User: The target is the bacterial large ribosomal subunit protein bL21.

Target sequence: MFAIVKTGGKQYRVEPGLKLRVEKLAAEPGSQVELPVLLLGGEGTRVGTPFVEGAKVVAEVLAHGRGKKITISKFKAKVQYRRKKGHRQPYTEILIKEIQG

Starting nanobody sequence: QVQLVESGGGLVQAGGSLRLSCAASGYTGSIFAMGWFRQAPGKEREGVAAMKISTGYRLYADSVKGRFTISRDKGKNTVYLQMDSLKPEDTATYYCAAFADKPGGELDTQWGQGTQVTVSS

The two are predicted to dock like this:
């Protein structure tokens, strides 16, 4: 079973047990959040209810953090291509617990 | 640059049929899924049908099961929506969407400009 969820203006492909980084959420580590579902599908057995208003993904918030600084130099090139306004995007790491649909 | 081109919309009487097509071009990576969404005036955009591209697995909203069929051209980023037994409630702008894979499980989602489907009673 998989879902496409929307959070923070972005969409993510998820399945139970997956850990991923999403745009920062307000919830505290250890709590659970529900993410709205754009698309819901099964694997091996068809279970399809795309965009059901009642479908939800339950995830546990693991941690908050910030993205790494630009690391172009780790490619050992002497040419520096950088996004000029150094920015570290806040993120939340979540663990996908259950897809309800 | 990624472009989605829909076609096939129009005016049809209740009980009639239409076939929509959507061609995606300019993609450089893999497309995870393509599908059809619709939005009637004053309502939220809703999913109609989708296909997981690698397997051909098809998904349908309950309101269209048995009436609509999503299909694809093998080996191409083109999907079709055959709409049979159309009802006035199916009247909406129909949008094609493509969900291309990005690192970290994020999807790069692109939308077409939409094609109008009007079903008269």
């Amino acid at each position: 079973m998989f879902a496409i969820v929307k959070t923070g203006g972005k969409q993510y492909r998820v399945e139970p047990g997956l850990k991923l980084r999403v745009e920062k959420l307000a919830a505290e580590p250890g709590s659970q959040v529900e993410l709205p579902v754009l698309l819901l599908g099964g694997e091996g057995t068809r279970v399809g209810t795309p965009f059901v208003e009642g479908a939800k993904v339950v995830a546990e918030v693991l941690a908050h953090g910030r993205g790494k600084k630009i690391t172009i130099s780790k490619f050992k090139a002497k040419v520096q291509y950088r996004r000029k306004k150094g920015h570290r995007q806040p993120y939340t790491e979540i663990l996908i617990k259950e897809i309800q649909g | 640059q990624v472009q989605l081109v829909e076609s096939g919309g129009g005016l049809v009487q209740a009980g009639g049929s239409l076939r929509l097509s959507c061609a995606a071009s300019g993609y450089t990576g893999s497309i995870f899924a393509m599908g059809w969404f619709r939005q009637a005036p004053g309502k939220e955009r809703e999913g109609v049908a989708a296909m997981k591209i690698s397997t051909g697995y098809r998904l349908y909203a309950d309101s269209v099961k048995g009436r609509f069929t999503i299909s694809r051209d093998k080996g191409k980023n083109t999907v079709y929506l055959q709409m049979d037994s159309l009802k006035p409630e199916d009247t909406a702008t129909y949008y094609c969407a493509a969900f291309a894979d990005k690192p970290g499980g994020e999807l790069d989602t692109q939308w077409g400009q939409g094609t109008q489907v009007t079903v008269s009673s």

Reply: Every structure and every effect on binding described here is a computed prediction, not a measurement.

User: Does F32W+D101Q make the nanobody a weaker binder of the target?

Reply: Yes, it is predicted to be far weaker. In the starting binder, F32 in CDR1 rests against target F2, I4 and R13, while D101 in CDR3 forms a salt bridge with that same arginine. The mutant cannot be placed reliably on the target. The larger ring may crowd the site, or losing the negative charge may be costly, but the effects cannot be separated.

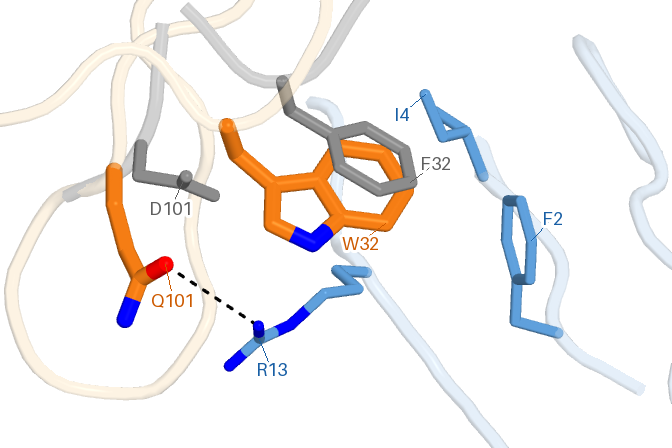
F32W+D101Q near target F2, I4 and R13, with old side chains in gray, new ones in orange and target residues in blue. Here and below, any dashes link polar atoms that lie close in one sampled model; a bond that most other predictions lack is treated as absent in the text.

User: Does the L107Y mutant lose or gain affinity relative to the starting design?

Reply: It loses a great deal of predicted affinity. Binder L107, in CDR3, nestles among target I4, Q11, Y12 and R13, and its backbone hydrogen-bonds to that of Q11. With tyrosine there is no dependable binding pose. Since this is a lone substitution, it suggests that the site suits a branched aliphatic side chain better than a long, polar-tipped ring.

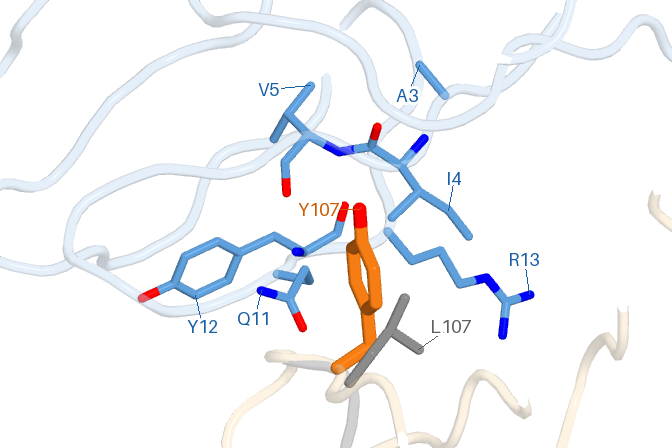
L107Y laid onto the earlier design's pose, beside target I4, Q11, Y12 and R13.

User: I'm thinking about D101A+L107Y for the binder. Worth it?

Reply: Probably not; binding is predicted to fall sharply. The tyrosine again replaces the leucine lying against the target strand from Q11 to R13, and alanine removes the charge that pairs with target R13. No trustworthy complex emerges, so shrinking binder position 101 does not rescue L107Y.

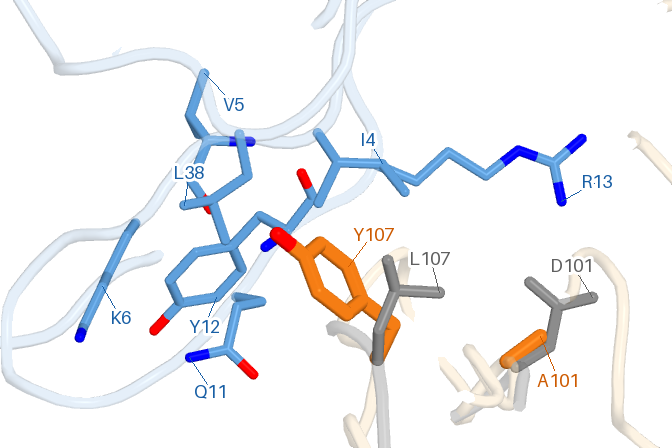
D101A+L107Y overlaid on the earlier design's pose, with target I4, Q11, Y12 and R13.

User: Does F99M+L107S weaken binding?

Reply: Yes, modelled binding is much weaker. The binder's CDR3 residues F99 and L107 both touch target I4, and after the substitutions the binding arrangement is uncertain. Methionine lacks the flat ring and serine is small and polar, so the pair plausibly strips hydrophobic cover from that isoleucine.

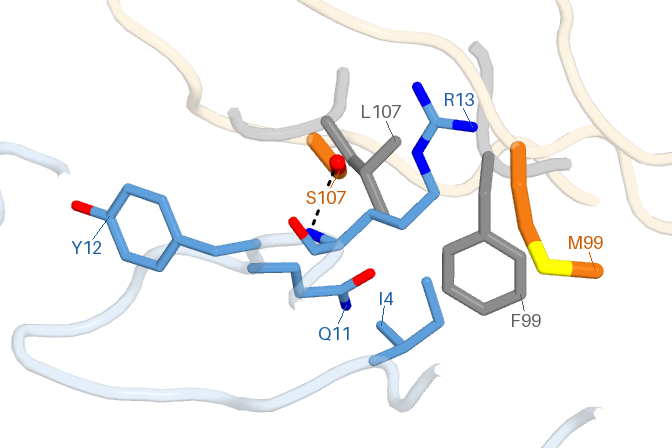
F99M+L107S beside target I4, Q11, Y12 and R13.

User: Tell me whether F32V+Y57N loses or gains affinity.

Reply: It is predicted to lose heavily. Binder F32 originally meets target F2, I4 and R13, and binder Y57, in CDR2, lies against target G42 and R46. Both rings give way to shorter side chains, which may not reach these partners. Without a reliable pose, neither substitution can be singled out.

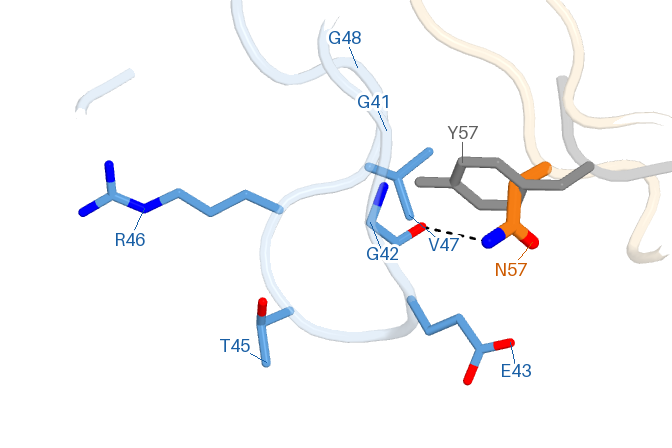
Y57N beside the target stretch that includes G41, G42, E43 and R46.

User: Is Y57Q worth making?

Reply: Probably, yes. A gain in binding is predicted. Where the tyrosine leans on target G42 and R46, glutamine only grazes target F2 and G42. Binder L59 gains contact with target V47, while binder K52 loses its salt bridge to target E43. CDR2 may settle more comfortably, though the contacts do not clearly explain the gain. Y57Q is carried forward in the best design so far.

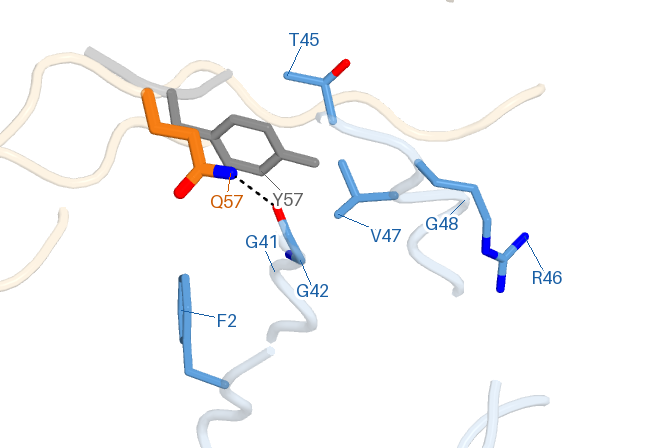
Y57Q with target F2, G42, R46 and V47.

User: Does adding G104L+L107W make the binder weaker?

Reply: Yes, far weaker in the prediction. In CDR3, binder G104 only brushes target L20, whereas L107 fits against target I4, Q11, Y12 and R13. The mutant has no well-defined pose. Tryptophan may be too bulky here, as tyrosine seems to be, but replacing a flexible glycine could also strain the loop.

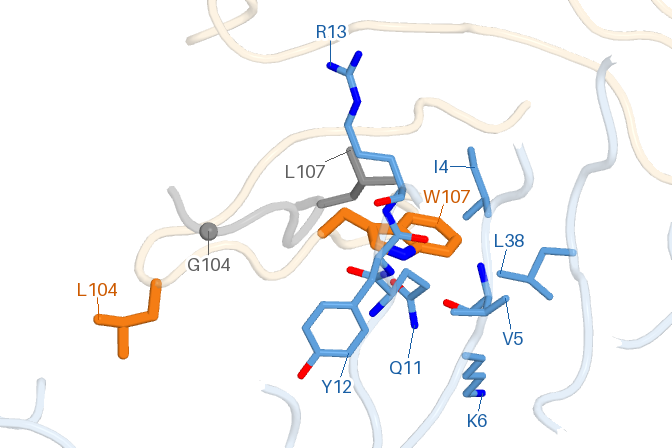
G104L+L107W laid onto the earlier design's pose, near target I4, Q11, Y12 and R13.

User: Does F32W+D101P lose or gain affinity relative to the best design so far?

Reply: It loses by a large computed margin. Binder F32 and D101 both engage target R13, and once they change the nanobody has no convincing placement. Proline removes the charge and restricts the backbone, while tryptophan adds bulk near target F2 and I4. Either could be responsible.

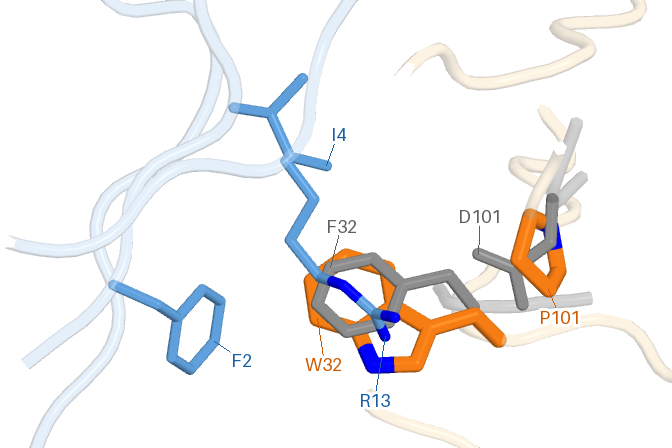
F32W+D101P next to target F2, I4 and R13.

User: How about E106G+T109S? Worth it?

Reply: Probably not; a steep drop in binding is expected. In the binder's CDR3, E106 lies along target K10 and Y12, and T109 hydrogen-bonds to target Q11. The mutant's contacts are too uncertain to read. Glycine removes a side chain and may loosen the loop; serine keeps a hydroxyl, but it cannot be assumed harmless.

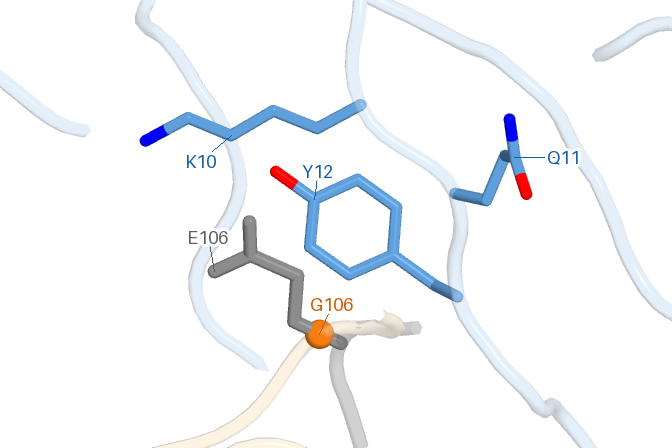
E106G alongside target K10, Q11 and Y12.

User: Is the binder weaker with F99Y+D101P?

Reply: Yes, predicted binding is much weaker. Tyrosine adds a hydroxyl to the ring that touches the target's hydrophobic I4, and proline cannot keep the salt bridge to target R13. No credible pose results, so the cost of each substitution remains unknown.

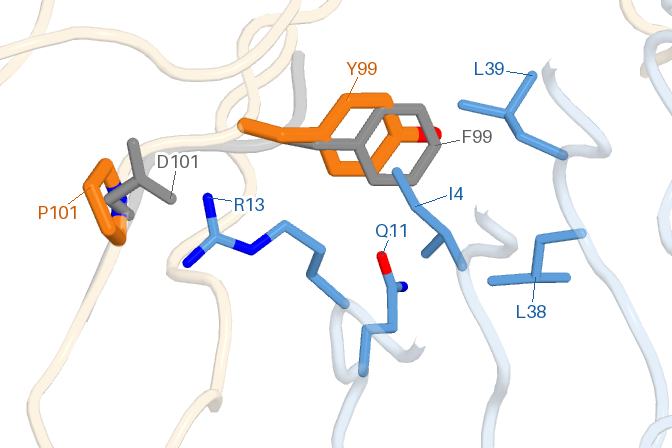
F99Y+D101P among target I4, Q11, R13 and L39.

User: Does affinity rise or fall with F32Y+L107R?

Reply: Computed affinity falls a long way. Binder F32 and L107 both contact target I4 and R13, and the mutant cannot be positioned with any certainty. Arginine would bring a positive charge beside the target's own arginine and a hydrophobic side chain, a plausible mismatch, although the new hydroxyl at binder position 32 may contribute.

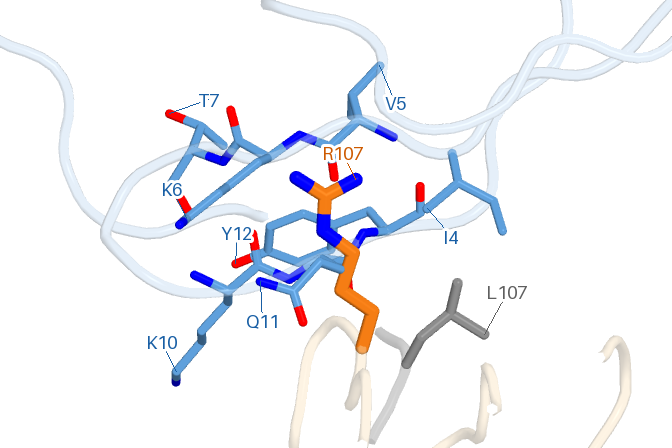
L107R superimposed on the earlier design's pose, with target I4, K10, Q11 and Y12.

User: I'm considering F99W+G105Y. Is it worthwhile?

Reply: Probably, yes. Binding is predicted to improve. Binder W99 keeps the phenylalanine's contact with target I4, reaches target L39 and hydrogen-bonds to target Q11, as an indole's larger surface and NH allow. Also in CDR3, Y105 retains the glycine's backbone hydrogen bond to target R13 and now lies against target R13, L18 and L20.

Both substitutions seem to extend hydrophobic contact while preserving what is already there, though their shares are unclear. Binder Q57 also settles against target G41. The pair joins Y57Q in the best design so far.

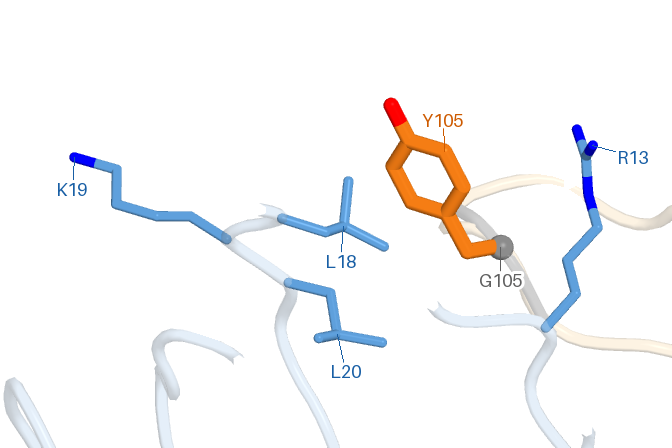
G105Y beside target R13, L18, K19 and L20.

User: Does D101P+G104H weaken this new design?

Reply: Yes, it is predicted to be weaker. Binder P101 makes no lasting target contact, so the salt bridge to target R13 is gone. H104, like the glycine it replaces, merely skims target Y12 and L20, and binder Q57 loses its contact with target G41. The missing charge pair is a likely cause, though this mutant does not isolate it.

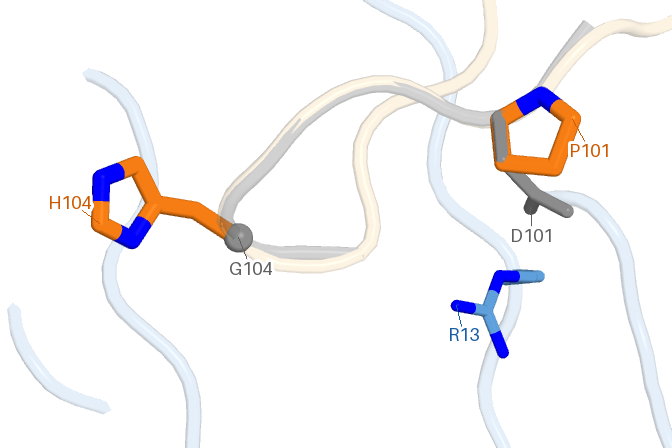
D101P+G104H shown with target R13.

User: Tell me whether A100V loses or gains affinity against the best design so far.

Reply: Neither; predicted affinity is about the same. This CDR3 position has no consistent contact with the target as alanine or as valine, which may be why the extra bulk matters little. The binder keeps A100.

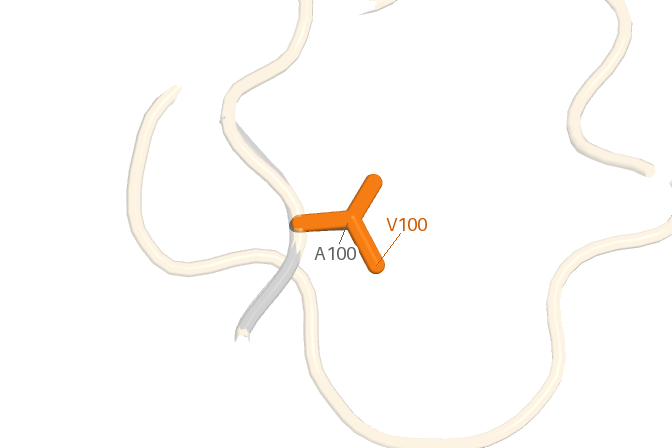
A100V, with no target residue close enough to be drawn.

User: Would L59G+Y105I be worth trying?

Reply: Probably not; expected binding drops drastically. Binder L59, in CDR2, touches target F2, L39, G41 and T45, while Y105 covers target R13, L18 and L20. Glycine deletes one side chain and isoleucine replaces the other's broad ring, leaving no reliable pose. Separate patches of the interface may be suffering at once.

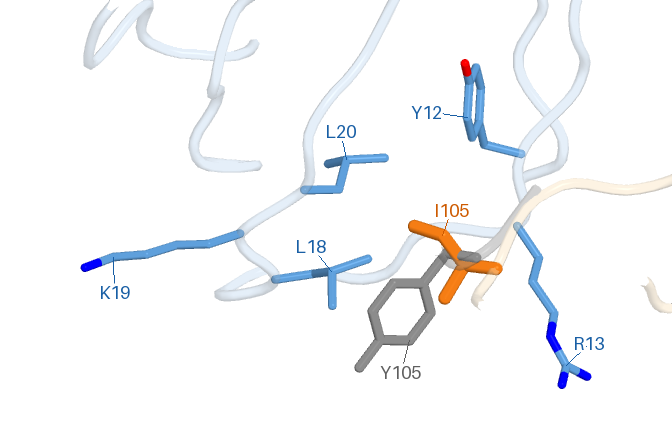
Y105I near target Y12, R13, L18 and L20.

User: Does F32Y+Q57Y make it a weaker binder?

Reply: Yes, weaker as modelled. Binder Y32 still meets target I4 and R13 but loses the phenylalanine's contact with target F2. Binder position 57 goes from touching target G41 to touching F2, G41 and G42, with a hydrogen bond to the G42 backbone. Those additions bring no net benefit, which fits the earlier preference for glutamine, although F32Y could also account for the loss.

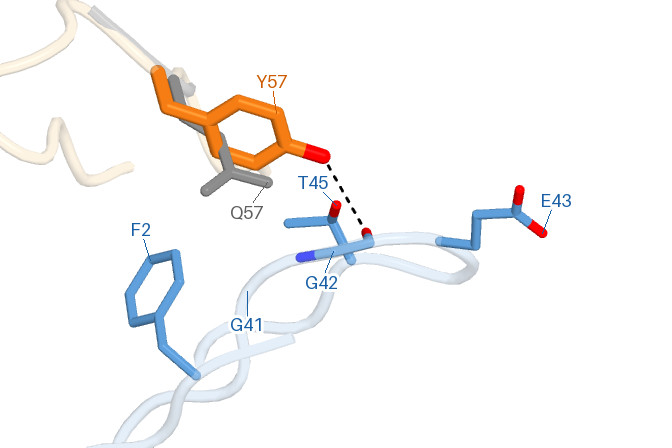
Q57Y with target F2, G41, G42 and T45.

User: Does Y105S alone lose or gain affinity?

Reply: It loses, and the predicted loss is large. Serine keeps the backbone hydrogen bond to target R13 and some contact with target L20, but gives up the tyrosine's packing against target R13 and L18. A new contact between binder T109 and target Q11 does not compensate. The ring therefore appears important in this design, and Y105 stays.

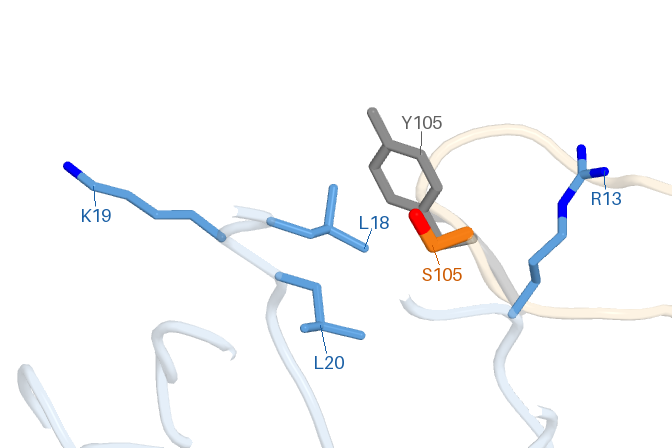
Y105S next to target R13, L18, K19 and L20.

User: I'm thinking about A33V+I53M. Worth it?

Reply: Probably, yes. Stronger binding is predicted. In CDR1, binder A33 has no stable target contact, whereas valine reaches target F2. Binder position 53, in CDR2, makes no steady contact before or after. Framework residue F37 gains contact with target V47, while binder Q57 loses that with target G41. Added hydrophobic cover on target F2 is a reasonable explanation, but a contribution from I53M cannot be excluded. Both are kept.

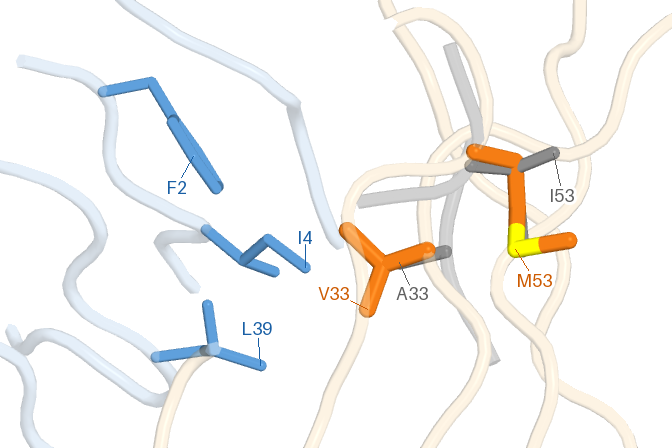
A33V+I53M with target F2, I4 and L39.

User: Which design is best overall?

Reply: The one carrying A33V+I53M+Y57Q+F99W+G105Y. It is predicted to bind far better than the starting nanobody, and its interface is modelled with confidence.

Final sequence: QVQLVESGGGLVQAGGSLRLSCAASGYTGSIFVMGWFRQAPGKEREGVAAMKMSTGQRLYADSVKGRFTISRDKGKNTVYLQMDSLKPEDTATYYCAAWADKPGYELDTQWGQGTQVTVSS

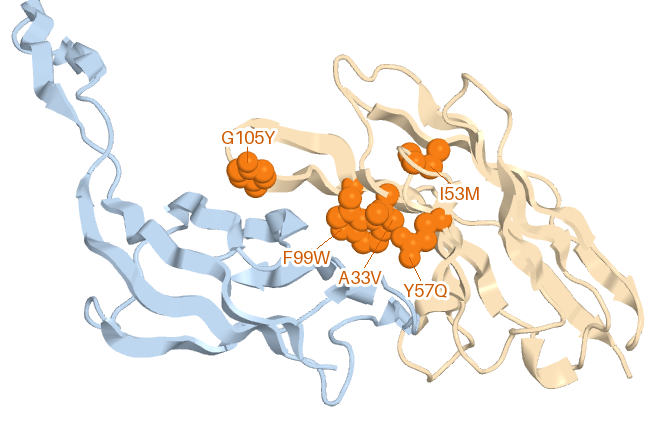
The whole final complex, with the target in pale blue, the binder in pale orange and side chains that differ from the start as orange spheres.

User: What does this target want from a binder?

Reply: The predictions favor a CDR3 that follows the target strand from K10 to R13, held by backbone hydrogen bonds from binder positions 105 and 107. Single substitutions give the clearest evidence there: leucine suits 107, beside target I4, and tyrosine suits 105, across target R13, L18 and L20. They also favor glutamine over tyrosine at binder position 57, despite its sparser contact.

The other preferences rest on contacts and paired substitutions. Binder F32, V33 and W99 supply hydrophobic cover for target F2, I4 and L39, while binder L59 and F37 meet the target stretch from G41 to T49. On the polar side, an acidic binder D101 pairs with target R13, E106 lies along target K10 and Y12, and binder W99 and T109 hydrogen-bond to target Q11.

The predictions argue against tyrosine at binder position 107 and serine at 105. Less directly, they discourage other bulky, polar or charged residues at 107, replacing F32, removing the charge at 101, and cutting L59 or E106 back to glycine.